Designing a nanobody against a PilZ domain

The surface this nanobody covers is mostly β-strand, with a greasy patch of methionine, valine and tyrosine bordered by arginines and lysines. It belongs to a PilZ domain-containing protein from an unclassified Candidatus Omnitrophota bacterium. Every structure and binding effect here is computed rather than measured.

Target: MRTPKRILDRRRSVRIEENLPFRIGHEDYETEARTLNISSHGALCVVDRDIPLMTQLKIGLSIPSGTPPRQKEHTIRLKGVVVRKEEDGVTGKFYIAVYFSNISPKDLKTLQDYVEHRPQP

Starting nanobody: QVQLVESGGGLVQAGDSLRLSCAASGRTSSNYLMGWFRQALGKEREFVAVINWSDGSTYYTDSVKGRFTISRDNAKNTVYLQMNSLKPEDTAVYYCARQRDSGGMSPDIDDLFPYWGQGTQVTVSS

This is the structural model for those sequences.
Amino acid sequence: MRTPKRILDRRRSVRIEENLPFRIGHEDYETEARTLNISSHGALCVVDRDIPLMTQLKIGLSIPSGTPPRQKEHTIRLKGVVVRKEEDGVTGKFYIAVYFSNISPKDLKTLQDYVEHRPQP
Amino acid sequence: QVQLVESGGGLVQAGDSLRLSCAASGRTSSNYLMGWFRQALGKEREFVAVINWSDGSTYYTDSVKGRFTISRDNAKNTVYLQMNSLKPEDTAVYYCARQRDSGGMSPDIDDLFPYWGQGTQVTVSS
Repeated sequence: MRTPKRILDRRRSVRIEENLPFRIGHEDYETEARTLNISSHGALCVVDRDIPLMTQLKIGLSIPSGTPPRQKEHTIRLKGVVVRKEEDGVTGKFYIAVYFSNISPKDLKTLQDYVEHRPQP
Repeated sequence: QVQLVESGGGLVQAGDSLRLSCAASGRTSSNYLMGWFRQALGKEREFVAVINWSDGSTYYTDSVKGRFTISRDNAKNTVYLQMNSLKPEDTAVYYCARQRDSGGMSPDIDDLFPYWGQGTQVTVSS
């Protein structure tokens, strides 16, 4: 009996291992985080703060723009939601998976172009 | 093994209401997110609403806040999307999606939401 196939070509985004600056804000606080993985739809991040599931975050993501030897940073502003969380019991830091829930079409294309054209190790 | 079946789409006029249903079958657990995405012709698929199955908390994209309500029926393993005050801009194929039970800390949408339905068309005429 054949089950219905998942729609795999809905995955337009390439996942890359990148350690990008990731400013997050929520109500009364802002903090910096670091990505471990990123795509055009979300990021896996490390944070020092316990952020509950379903928390809505304002995000400033800085990506490099331009060619060596002088690259500039381009900041994309978006909103995301924490959809997974795991505590590292050794370090006390938290891994969070953040889904990008609100991003302008222009910034989404910029992020897609960055992720799709980034060389991977 | 998880299968999702959407229903309730159709053609309506601006200002009307419509209720979508998504029934899940197969083996399931109690700790996952489930919700709705949509894709308008010529556009990328976009997030609409999700619900946390364990505690009932919800999250909505800005364009539907106050008009759409996601809810669940635990006994039927079903989520609903009540869509009020529909606008032509809401015209799209609506997809139900369900999160992986455990693991999967990847930002890839297919790793975050590996289970998708076939979609149901909602068309809002002016």

Residues are numbered sequentially along each chain, without an antibody numbering scheme. At the start, the binder's L33, V50 and Y59 rest on target M54, and its F37, F47 and I109 on target Y99. Its CDR3 loop reaches across target V83, R84 and R15. All edits are to the binder, and each trial is compared with the parent, the best design so far.

1. Is the R100H, G103L variant predicted to bind more tightly than the parent? No, less tightly. In the parent, the backbone of R100 hydrogen-bonds to target R84, and G103 grazes the same residue. The variant has no reliable pose, so its contacts cannot explain the loss or separate these CDR3 edits.

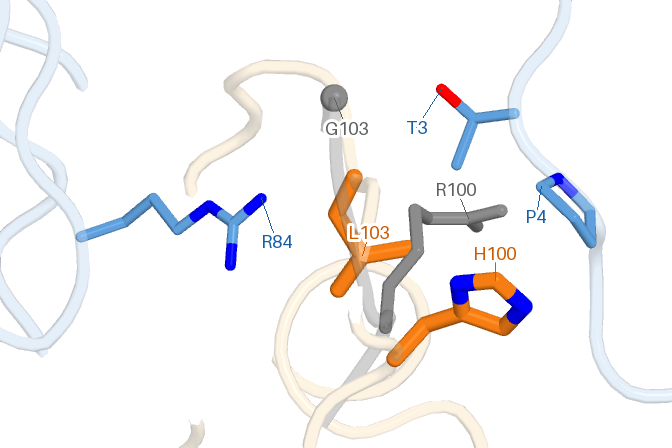
R100H and G103L near target T3, P4 and R84, with old side chains gray, new ones orange and target residues blue. Here and below, any dashes link polar atoms that lie close in one sampled model; only those that persist from model to model count as bonds in the text.

2. Does Y115F enhance predicted binding? No, binding is essentially unaltered. Neither ring makes steady contact from this CDR3 position, so the hydroxyl seems dispensable. Binder Q99 stops packing on target R84, at no apparent cost.

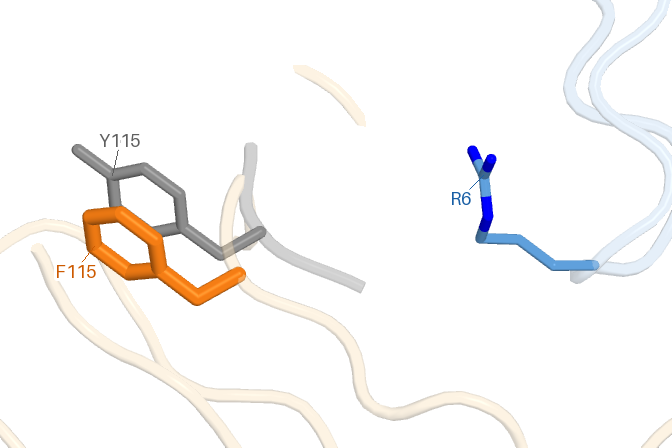
Y115F with target R6.

3. Is D110A bad news for predicted binding? No, it is neutral. The CDR3 aspartate only brushes target R11, and alanine packs on target R10 instead. An acid might seem valuable near arginines, but this one forms no salt bridge to lose.

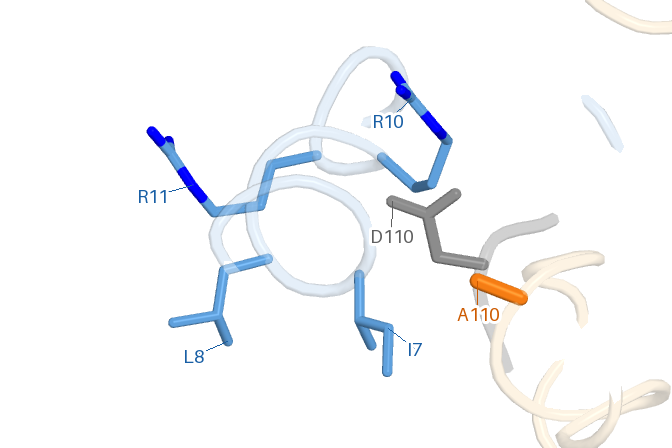
D110A with target I7, L8, R10 and R11.

4. What is the predicted outcome of I109K? An improvement, and it becomes the parent. In CDR3, isoleucine packs on target Y99, whereas lysine merely grazes target R15. The pose shifts, bringing binder L112 and F113 onto Y99. Binder M105 gains a backbone hydrogen bond to target E86 but leaves target L44, while binder P107 leaves target R15 and G42. The benefit probably comes from this rearrangement, since lysine itself does little at the interface.

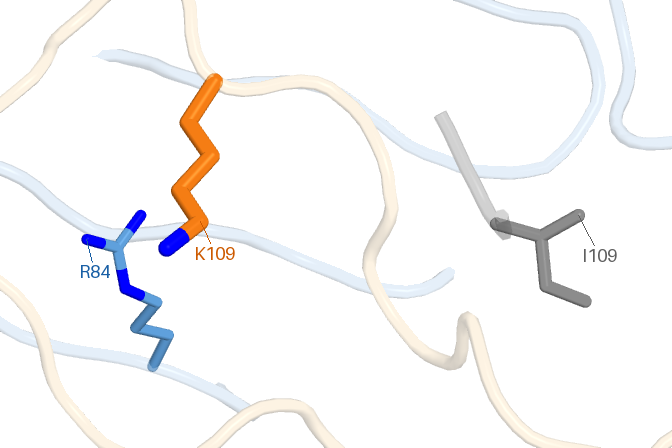
I109K with target R84, the old binder laid onto the new pose.

5. Does S57K strengthen the modelled hold on the target? No, it weakens it. Serine and lysine alike barely reach target M54 from CDR2, so the added charge finds no partner. Binder F113 also loses its packing on target Y99, which may account for the decline.

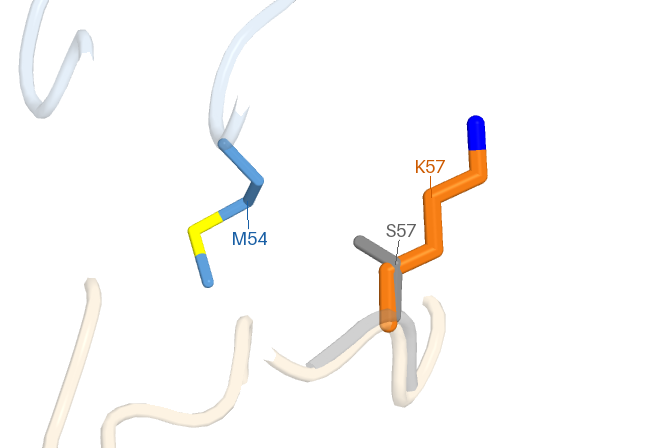
S57K with target M54.

6. Is V50Y with L112R predicted to raise affinity, lower it or leave it alone? It lowers it sharply. In the parent, V50 in CDR2 packs on target M54, and L112 in CDR3 on target V83 and Y99. The variant cannot be placed with confidence. A bulky ring could crowd M54, and arginine could be poorly suited to the greasy patch, but neither edit is tested alone.

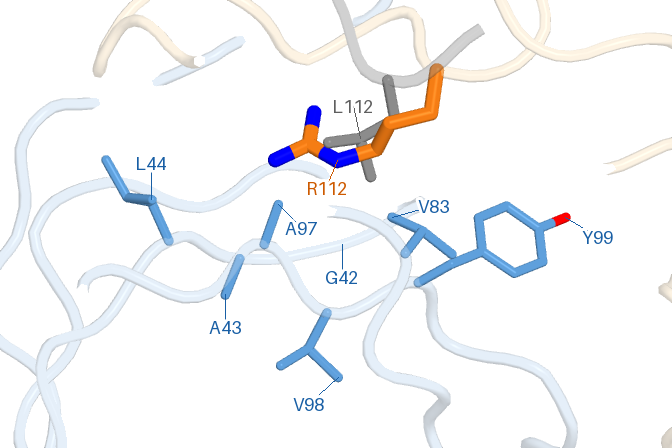
L112R with target G42, A43, L44, V83, A97, V98 and Y99.

7. Is the Y59V variant expected to bind more tightly than the parent? Yes, much more tightly, and it is carried forward. The CDR2 tyrosine packs on target Q56, V81 and S101 and hydrogen-bonds to Q56 and S101. Valine gives up those bonds and packs on target M54, Q56 and V81. The binder's framework also gains contacts: F47 packs on target V81, E44 packs on target Q112, and T61 hydrogen-bonds to target N102. The smaller side chain plausibly lets the framework settle closer.

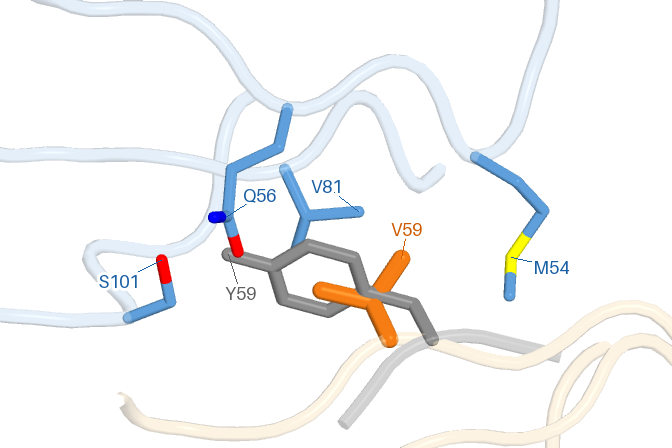
Y59V with target M54, Q56, V81 and S101.

8. Does S102G enhance computed binding? No, it stays much the same. This CDR3 residue hydrogen-bonds to target R84 through its backbone, which glycine does equally well. Binder D111 gains a salt bridge with target R12, without evident benefit.

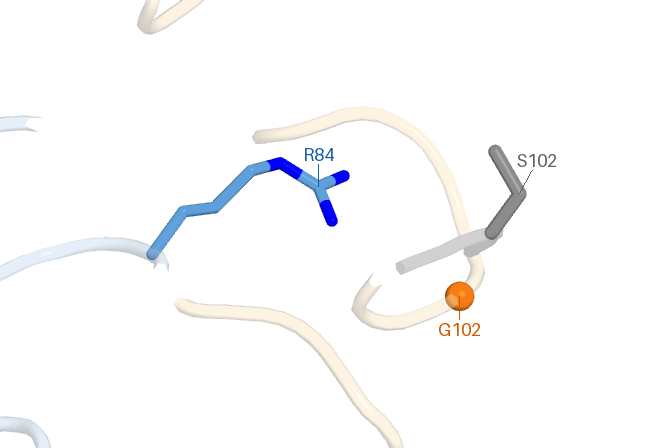
S102G with target R84.

9. Is L33S with L112M bad news for predicted binding? Yes, binding suffers badly. L33 in CDR1 packs on target M54 and V83, which serine scarcely reaches. Position 112 trades target Y99 for G42, A43, A97 and V98. The pose shifts, and binder E44 and F47 lose their contacts with target Q112 and V81, respectively. Lost hydrophobic packing at 33 is a plausible cause, though the methionine may share the blame.

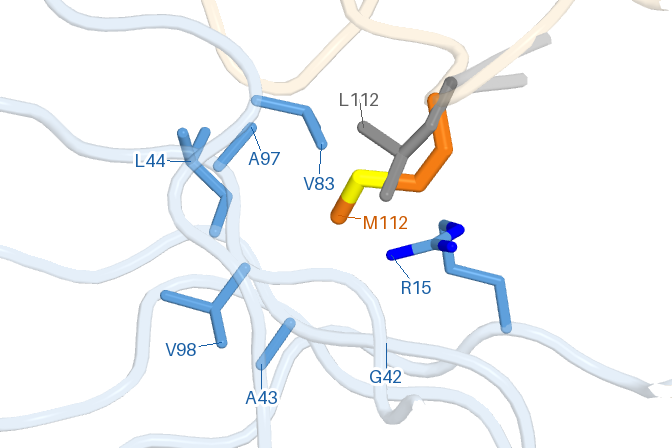
L112M with target R15, G42, A43, L44, V83, A97, V98 and Y99's neighbouring surface.

10. What is the predicted outcome of S57F with S102E? A large reduction. In the parent, S57 skims target M54 and the backbone of S102 bonds to target R84. No dependable pose emerges for the variant. Lysine also fares poorly at 57, hinting that larger residues do not suit it, but the glutamate's share is unknown.

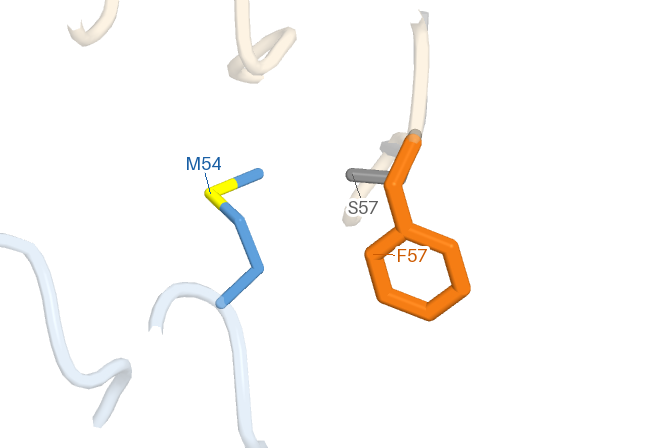
S57F with target M54.

11. Does N52V strengthen the modelled hold on the target? No, it becomes far weaker. N52 in CDR2 packs on target M54, and with valine the pose is too uncertain to read. A greasy side chain looks suitable beside methionine, but valine's branching or lack of a polar amide may disturb the loop.

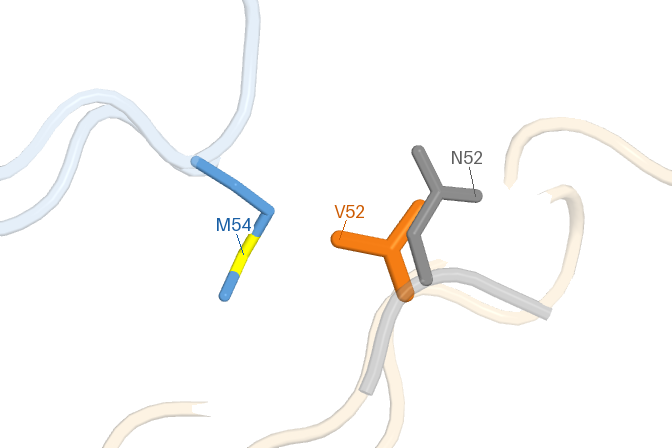
N52V with target M54.

12. Is L33F predicted to raise affinity, lower it or leave it alone? It lowers it greatly. Phenylalanine keeps leucine's contacts with target M54 and V83 and adds target L53. However, binder F47 leaves target V81, and binder T61 and D62 lose hydrogen bonds to target N102. The ring may prop the framework away from the target.

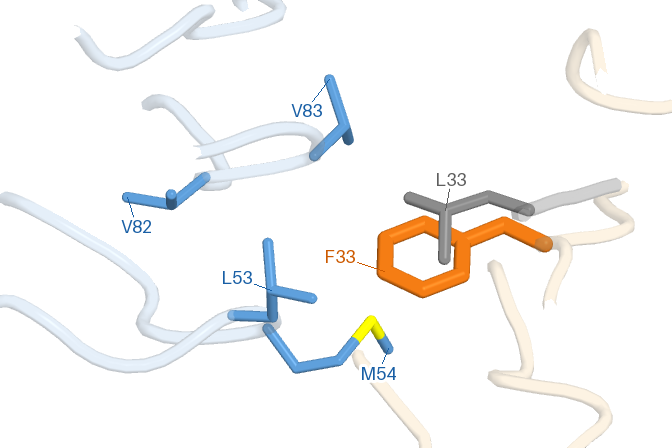
L33F with target L53, M54, V82 and V83.

13. Is the S29F, D110R variant predicted to bind more tightly than the parent? No, about as tightly. Position 29 in CDR1 makes no steady contact either way, and position 110 packs on target R15 with either charge. Binder D111 gains a salt bridge with target R12, while binder P107 loses its backbone hydrogen bond to target N37. As with D110A, the acid at 110 appears unnecessary.

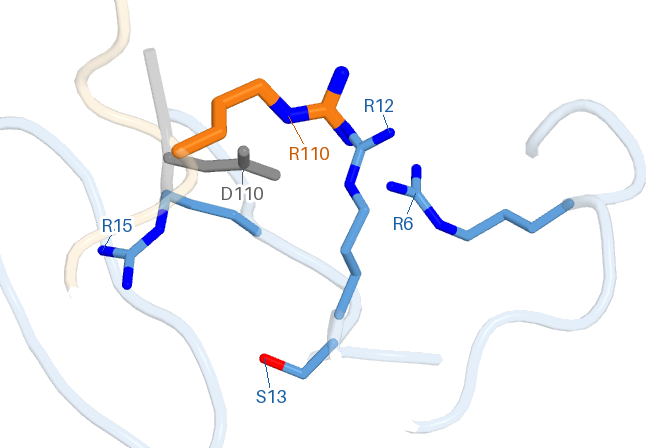
D110R with target R6, R12, S13 and R15.

14. Does P107D with L112S enhance predicted binding? Yes, and this pair of CDR3 edits enters the parent. Proline's backbone hydrogen bond to target N37 goes, and aspartate finds no steady partner. Position 112 moves from target Y99 to target R84. Binder R100 now packs on R84, binder G103 bonds to it through the backbone, and binder R45 hydrogen-bonds to target H41. The loop seems to resettle around R84, though neither edit can be credited alone.

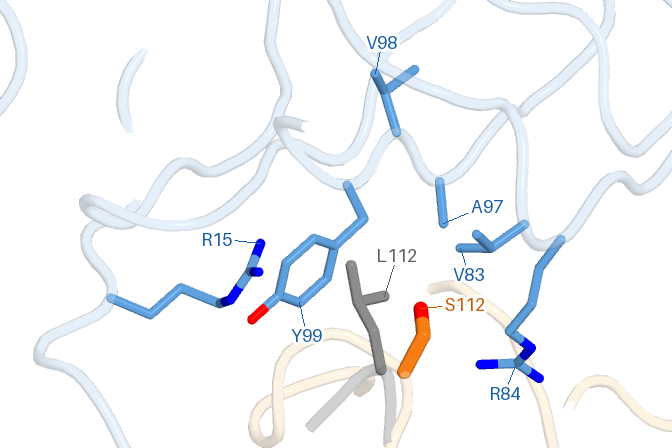
L112S with target R15, V83, R84, A97, V98 and Y99.

15. Is R100K bad news for predicted binding? No, it makes little difference. Both residues put a positive charge near target R84. Lysine loses arginine's packing there, and binder D108 loses its salt bridge with R84, so these contacts do not appear decisive.

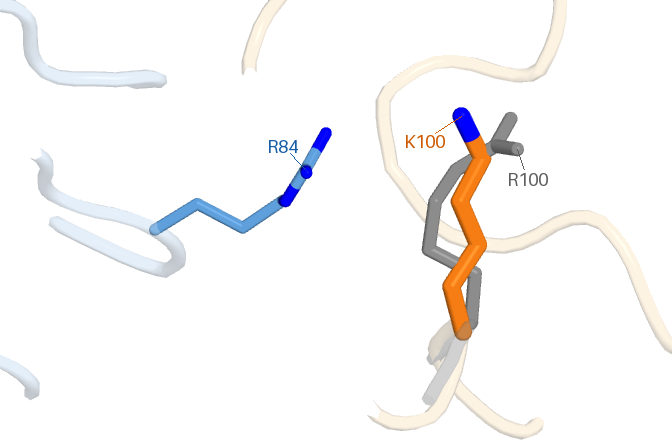
R100K with target R84.

16. What is the predicted outcome of S102N? No meaningful shift. Serine now only brushes target R84, and asparagine makes no steady contact. Binder G104 gains a backbone hydrogen bond to R84 as binder R100 stops packing on it, possibly an even trade.

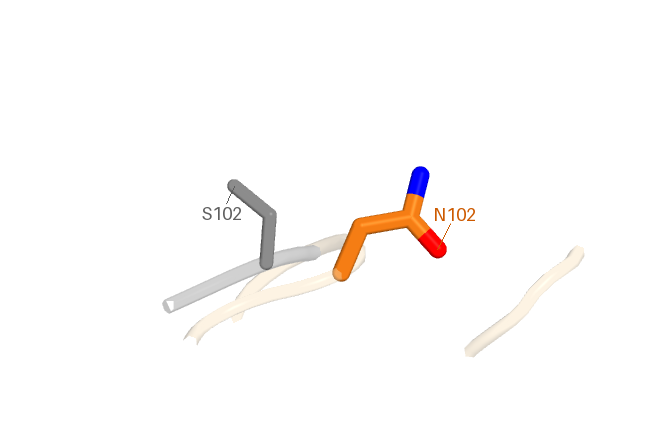
S102N, with no target residue close enough to draw.

17. Does S102G strengthen the modelled hold of this parent? No, it stays roughly where it was. Glycine, like serine, just grazes target R84, and binder R100 again loses its packing there. The serine side chain seems to contribute little.

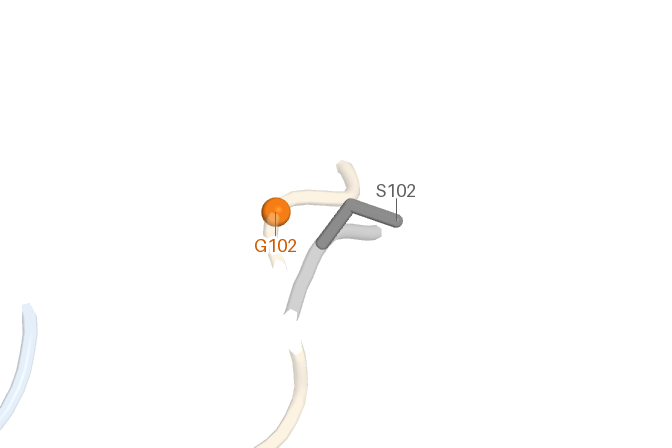
S102G, with no target residue close enough to draw.

The best design overall comes from trial 14 and carries Y59V, P107D, I109K and L112S. It is predicted to bind far better than the start, with a confidently modelled interface.

Final nanobody: QVQLVESGGGLVQAGDSLRLSCAASGRTSSNYLMGWFRQALGKEREFVAVINWSDGSTVYTDSVKGRFTISRDNAKNTVYLQMNSLKPEDTAVYYCARQRDSGGMSDDKDDSFPYWGQGTQVTVSS

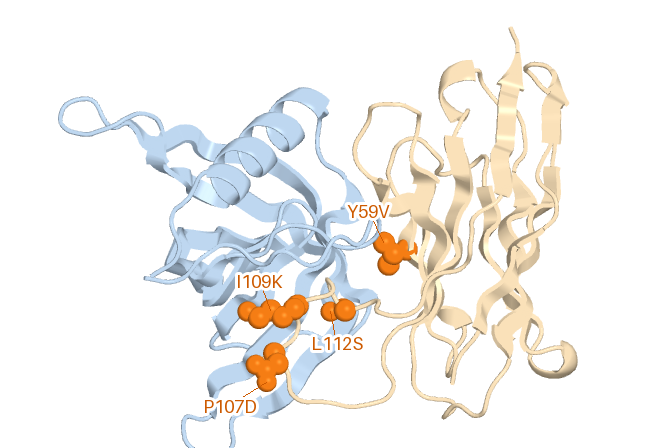
The final complex, with the target pale blue, the binder pale orange and side chains that differ from the start as orange spheres.

The predictions favor a close fit over target M54, V81 and V83: medium-sized leucine at binder 33, compact valine at 59, and the original V50 and N52. Beside them, binder F37, F47 and F113 cover target Y99, and binder M105 lies against target L44, I96 and A97. At the rim, binder T61 and D62 hydrogen-bond to target N102, while binder D62, D108 and D111 pair with target K79, R84 and R15, respectively. These supporting residues are never edited, so their value is inferred from the model.

In CDR3, the predictions favor lysine over isoleucine at 109, and aspartate at 107 together with serine at 112, apparently for how the loop settles. Positions 110 and 115 tolerate the edits tried, as does 102 with glycine or asparagine. They disfavor an aromatic ring at 33, valine at 52, larger residues at 57, and edits that pull the framework off target V81 and N102.